Changing a minibinder against a MarR family regulator

The target was a MarR family transcriptional regulator from Erysipelotrichaceae, or possibly one domain of it. Its site was mostly helical, with hydrophobic side chains from both ends of the chain interspersed with polar and charged ones. The binder had 69 residues in three helices.

Target sequence: MRDDAGKVINELLVDIFNQILILEERYHRVHGVRLSMTEIHALESIQKSKSKMMRDVAEALRITQGTLTTTINRLSQKGYVLREQDENDRRVYRLRLTDKGEAVMEIHNQFHEAMSERLLLHLQDKEELIDSIAEINEFFKELYEIN

Starting binder: SEAEEQLGNLPGFVYEKMFRVRDGAAFVFELERSGKMTPEEARENLERLKSIARLLRKLARKMARLAEQ

Here is the predicted structure of the unmutated complex.
Amino acid sequence: MRDDAGKVINELLVDIFNQILILEERYHRVHGVRLSMTEIHALESIQKSKSKMMRDVAEALRITQGTLTTTINRLSQKGYVLREQDENDRRVYRLRLTDKGEAVMEIHNQFHEAMSERLLLHLQDKEELIDSIAEINEFFKELYEIN
Amino acid sequence: SEAEEQLGNLPGFVYEKMFRVRDGAAFVFELERSGKMTPEEARENLERLKSIARLLRKLARKMARLAEQ
Repeated sequence: MRDDAGKVINELLVDIFNQILILEERYHRVHGVRLSMTEIHALESIQKSKSKMMRDVAEALRITQGTLTTTINRLSQKGYVLREQDENDRRVYRLRLTDKGEAVMEIHNQFHEAMSERLLLHLQDKEELIDSIAEINEFFKELYEIN
Repeated sequence: SEAEEQLGNLPGFVYEKMFRVRDGAAFVFELERSGKMTPEEARENLERLKSIARLLRKLARKMARLAEQ
């Protein structure tokens, strides 16, 4: 029974991942972006980060700082990201998107906005979706309180 | 509201929440194994996670269909 629930959840997640990955990859490819989805989501995390610190970006991506370093090295070599040492603490590095990285994020954000608008136009009950999203957000807050 | 803001980025919402479901399932299994969550609580939480995953899949599939138009 527990094994069945885990199997069902894993099968659903694989399906979701494949659907989202295909959508995003296709959109970026059509717009001339030649980055992996891992690289694009790293750029997104950097753009959204308030601190721009490696630790906080890695935490947002749910990866180790070592794994993030590998991705950042590739993005830096390609000219999408700069890694800048903090003036006051040499052990602190802050990440910044180059103009090239910001251009990729503009394409990425346009995809997200356009797809969201199209989905909402085809919904029969937008309020039902809002309620469902709110319930999902509350569920995860409650789940971690058990901890 | 947070939910209304997330409507402006539904692909991102689906992407982020699928990882929350994965991590949440692992968390529930660990809490039950360690005795910090009863089997009944674990079953209920896993059912909620499945329901969330089914909604996420429905949204992902609908976005995929719309992208082909």

All structures and outcomes here were computed, so each verdict reflects a predicted interface and no laboratory measurement. Every round was built on and compared with the reference, the best design up to then. Changes always refer to the binder.

Round 1 made L46Y and L59K in the third helix, where the leucines lay against target Ala5 and Leu129, respectively. The pair was predicted to impair binding severely and was dropped. Both new side chains kept those partners. Placing a charge beside a leucine may have been costly, as may the tyrosine's bulk, but the effects could not be separated.

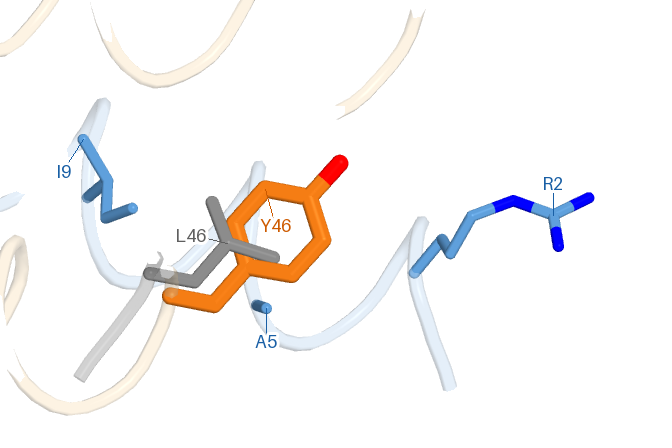
L46Y near target Arg2, Ala5 and Ile9, with the old side chain gray, the new one orange and target residues blue. Only one of the repeated predictions is pictured each time, with dashes for its possible hydrogen bonds; the discussion ignores those that don't recur across predictions.

Round 2 introduced L10F and P11A at the start of the second helix. Leu10 touched target Ser116, Leu119, Leu120 and Leu129, while Pro11 met Phe111, His112 and Met115. The result was computed to be unfavorable, and the reference stood. Phe10 traded Leu120 for Ile133, Ala11 reached only His112, and binder Asn9 lost its hydrogen bonds. Together the changes probably loosened a closely fitted turn.

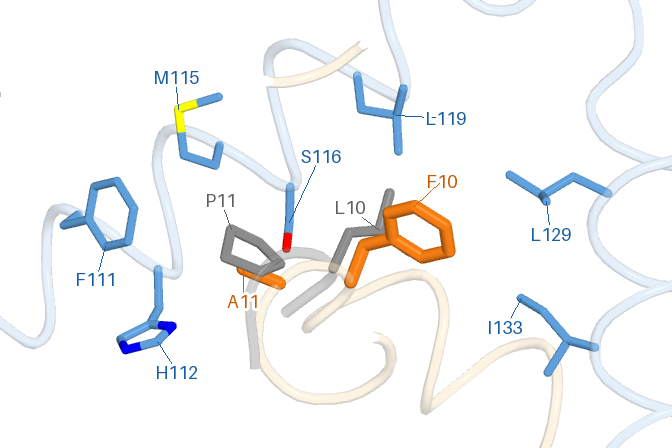
L10F and P11A with target Phe111, His112, Met115, Ser116, Leu119, Leu129 and Ile133.

Round 3 tried R20E on a second-helix arginine that rested on target Phe140 and Tyr144, close to the like charge of target Arg62. Predicted binding was essentially unchanged, so Arg20 stayed. The glutamate retained only Phe140. Relief of repulsion may have offset the lost packing, or neither mattered much.

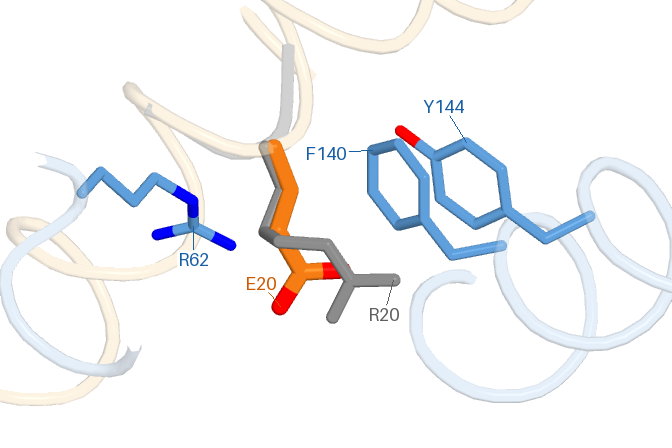
R20E with target Arg62, Phe140 and Tyr144.

Round 4 combined Q6L and K62I. In the first helix, Gln6 touched target Ile133 and hydrogen bonded to Asn137. In the third, Lys62 lay along target Leu119 and His122, bonding to the latter's backbone. The pair was computed to be neutral and was not kept. Both replacements preserved the packing without the hydrogen bonds, suggesting that those bonds were dispensable.

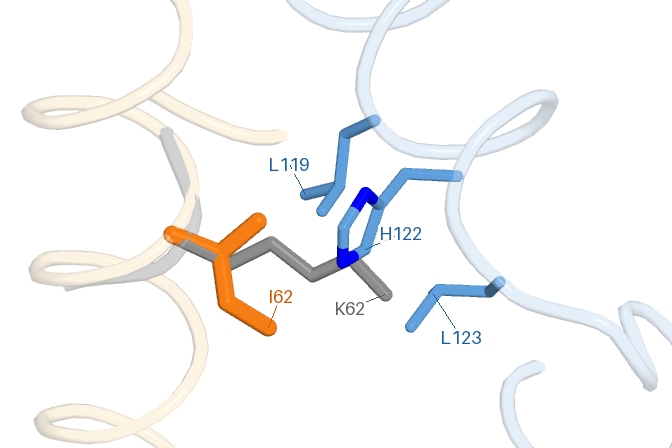
K62I beside target Leu119, His122 and Leu123.

Round 5 made I52R, where the third-helix isoleucine nestled against target Ile136, Phe139 and Phe140. This was computed to be strongly unfavorable and was discarded. Arg52 lost Phe140, and binder residues 9 and 10 lost their backbone hydrogen bonds to target Ser116. A long, charged side chain probably fitted this hydrophobic cluster poorly enough to shift the binder.

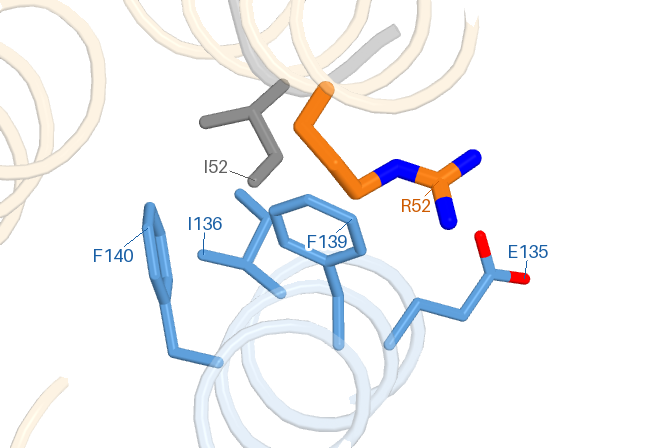
I52R among target Glu135, Ile136, Phe139 and Phe140.

Round 6 paired R48Y with K50M in the third helix. Arg48 touched target Phe139, and Lys50 lay across Val8 and Ile9. Predicted binding was greatly impaired, leaving the reference in place. Tyr48 kept Phe139 and Met50 added Ala5, but the distant backbone bonds to target Ser116 disappeared again. The local contacts did not explain so large a penalty.

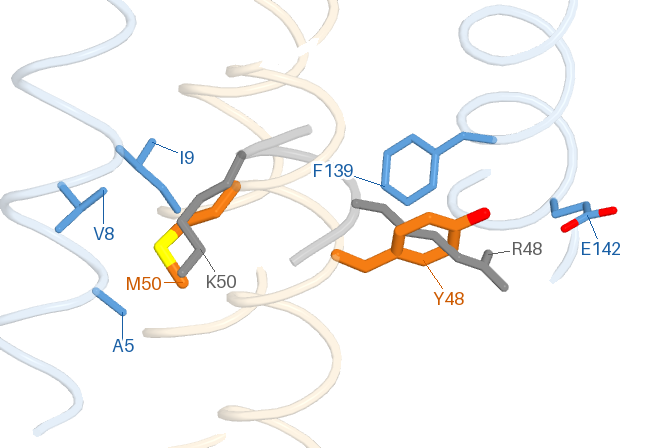
K50M and R48Y with target Ala5, Val8, Ile9, Phe139 and Glu142.

Round 7 brought N9D and R43Q. Asn9, in the loop after the first helix, hydrogen bonded to target His112 and, through a backbone bond, to Ser116. Arg43, in the third helix, had no stable partner on the target. The pair was predicted to improve binding and became the reference. Asp9 kept the His112 bond, and Gln43 formed one to target Arg2. Removing a positive charge near Arg2 could have helped, as could adding a negative one near target Lys48, but neither change was tested alone.

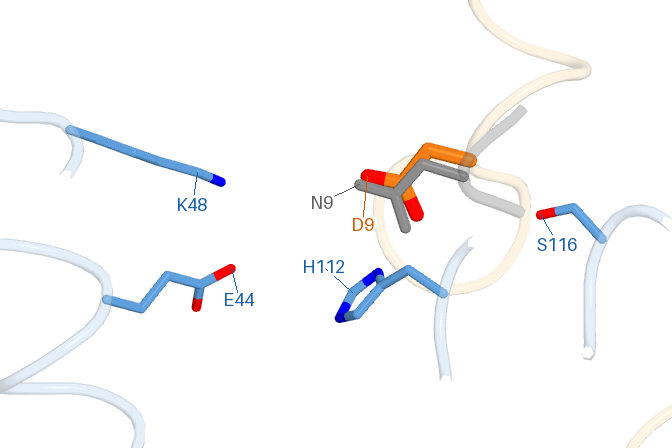
N9D with target Glu44, Lys48, His112 and Ser116.

Round 8 made L59R and A64I in the third helix, where Leu59 met target Leu129 and Ala64 met Leu23. The combination was computed to be highly unfavorable and was set aside. Arg59 only grazed its mostly leucine surroundings, while Ile64 added target Gln19. As in round 1, a positive charge at 59 accompanied a large loss, which suggested a need for a hydrophobic residue, although a second change was present both times.

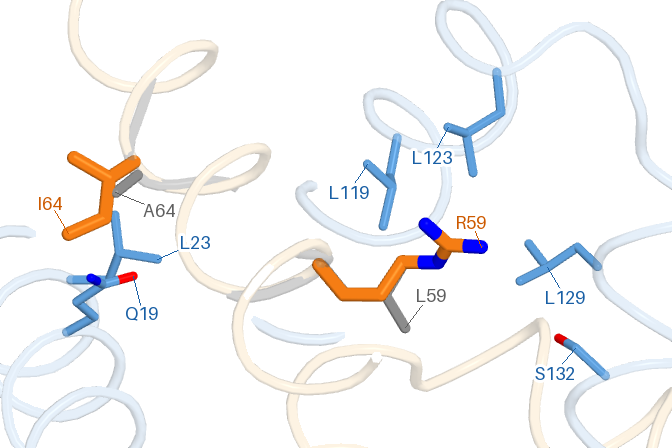
L59R and A64I with target Gln19, Leu23, Leu119, Leu123, Leu129 and Ser132.

Round 9 tested A25V, at a second-helix alanine that just brushed target Ile9. Predicted binding hardly moved, and the alanine remained. Valine made firmer contact with Ile9, so there was apparently room here but little reward for filling it.

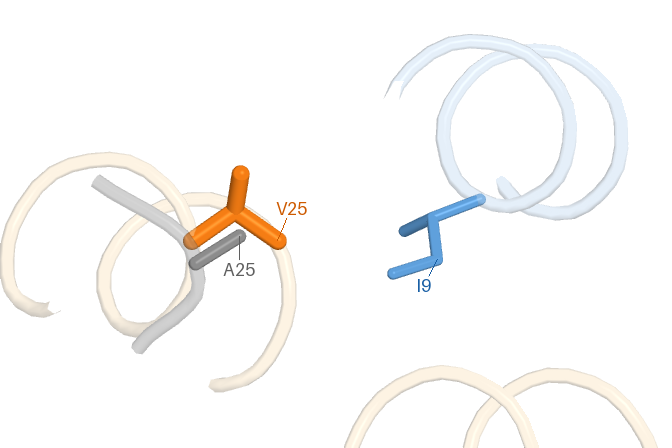
A25V beside target Ile9.

Round 10 joined F13A to Q69T. Phe13, in the second helix, leaned on target Ile133 and Ile136, and the terminal Gln69 skimmed Arg118. The computed effect was negligible, and neither change was retained. Ala13 had no lasting target contact, while Thr69 hydrogen bonded to Arg118. Either the new bond compensated or the ring had contributed little.

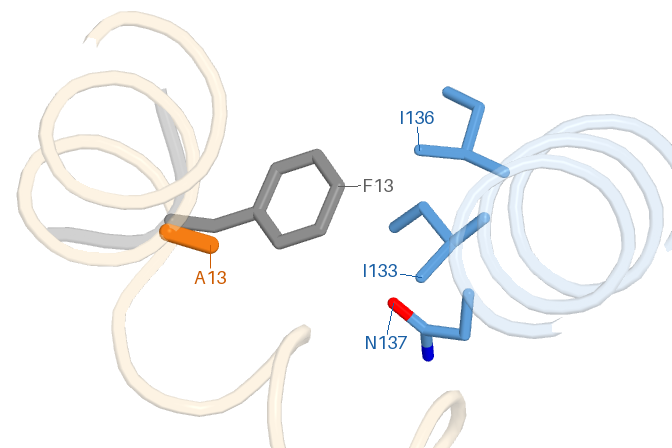
F13A with target Ile133, Ile136 and Asn137.

Round 11 made F13Q alone, replacing the same ring against target Ile133 and Ile136. This was also computed to be neutral, and Phe13 stayed. Glutamine found no consistent partner either, which supported the inference that the ring was dispensable.

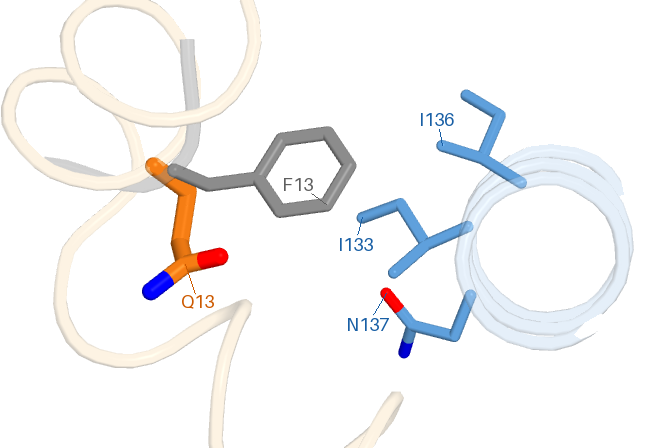
F13Q with target Ile133, Ile136 and Asn137.

Round 12 tried R54S, where the third-helix arginine touched target Leu12. No real change in binding was predicted, so the reference held. Serine scarcely reached Leu12, but binder Ala53 and Arg57 also covered it, perhaps making the long side chain redundant.

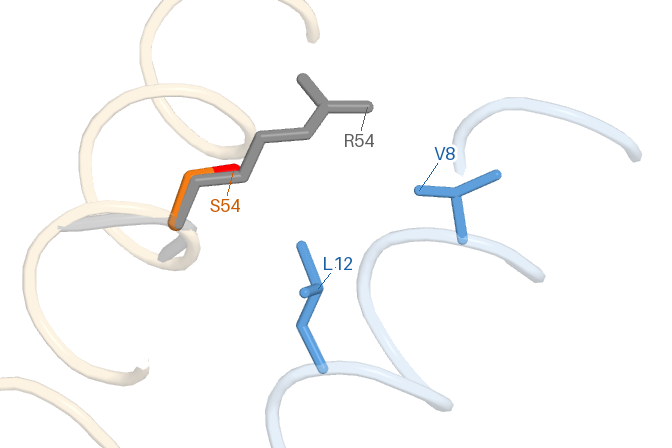
R54S near target Val8 and Leu12.

Round 13 made K17R in the second helix. The lysine ran along target Ile136 and Phe140 and hydrogen bonded to Asn137. The swap was computed to make little difference and was not adopted. Arginine lost Ile136 but kept Phe140 and the hydrogen bond, so it probably served much the same role.

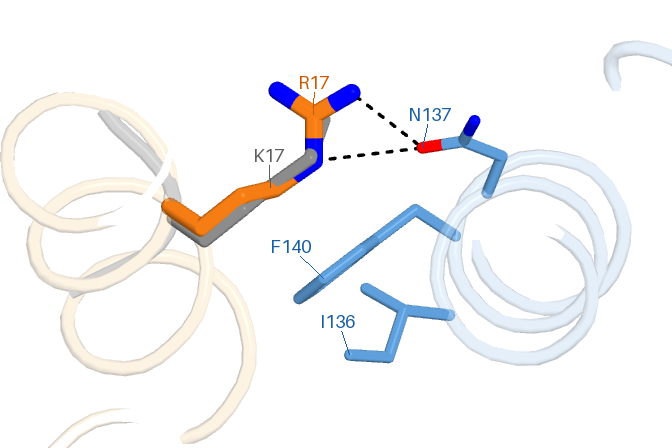
K17R with target Ile136, Asn137 and Phe140.

Round 14 took R48Y by itself, replacing the arginine against target Phe139. Predicted binding stayed about level, and Arg48 remained. Tyrosine kept the same partner. This pointed to K50M, or the combination, as the trouble in round 6, though the reference had changed in between.

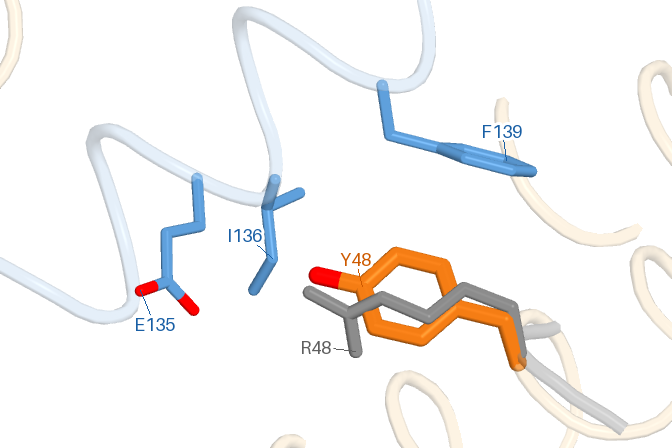
R48Y with target Glu135, Ile136 and Phe139.

Round 15 combined Y15L and L46A. Tyr15, in the second helix, touched target Phe17 and His41 and hydrogen bonded to the histidine, while Leu46 lay against Ala5. The pair was predicted to impair binding sharply and was rejected. The binder could no longer be placed reliably, so no new contacts could be read. Trimming two separated supports may have been too much, but their shares were unknown.

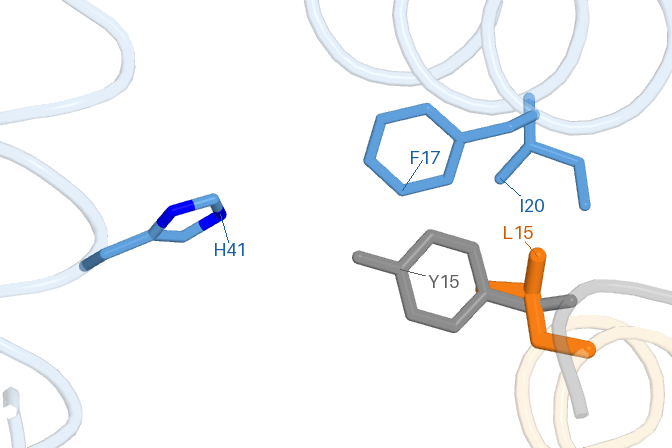
Y15L with target Phe17, Ile20 and His41.

Round 16 made M18A, where the second-helix methionine touched target Ile16 and Phe17. The change was computed to be favorable and was carried forward. Ala18 retained only Phe17, but binder Tyr15 gained target Ile20 and Leu21, and binder Phe19 reached Phe17. The smaller side chain probably let its aromatic neighbors settle against the target.

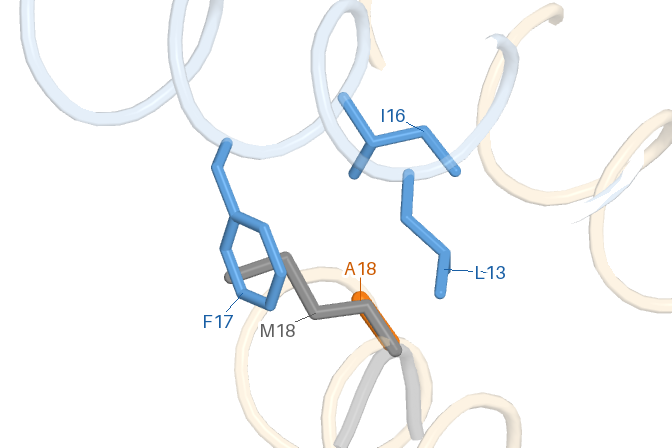
M18A with target Leu13, Ile16 and Phe17.

That design, carrying N9D, R43Q and M18A, was the best overall. It was predicted to bind far better than the starting design, with a confidently modelled interface.

Final binder: SEAEEQLGDLPGFVYEKAFRVRDGAAFVFELERSGKMTPEEAQENLERLKSIARLLRKLARKMARLAEQ

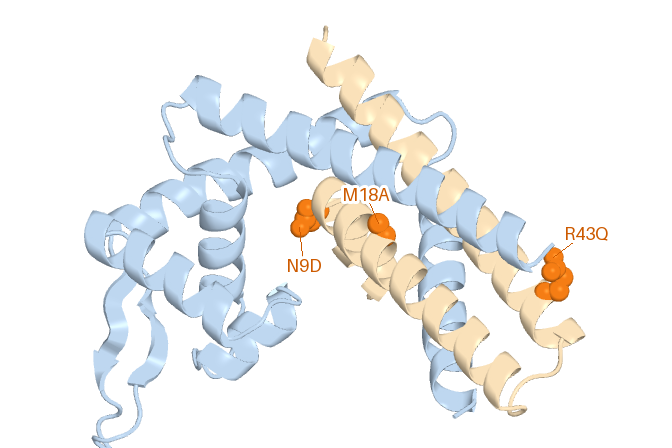
The whole final complex, with the target pale blue, the binder pale orange and the side chains that differ from the start as orange spheres.

Taken together, the predictions favored a hydrophobic interface with a close fit. The clearest requirement was at binder position 52, where isoleucine suited target Ile136, Phe139 and Phe140 and arginine did not. Paired changes gave less certain support for keeping Leu59 against target Leu129, Leu10 and Pro11 against the helix bearing His112 and Leu119, Tyr15 against Phe17 and His41, Leu46 against Ala5, and Lys50 across Val8 and Ile9. The predictions also favored a small residue at binder position 18, and the combination of an acidic residue at 9 with a neutral polar one at 43, hydrogen bonded to target His112 and Arg2, respectively.

Binder positions 6, 13, 17, 20, 25, 48, 54, 62 and 69 tolerated the replacements tried, without predicted gain. The things to avoid were positive charge at 52 and probably 59, crowding at 18, reshaping 10 and 11 together, and shrinking 15 and 46 together.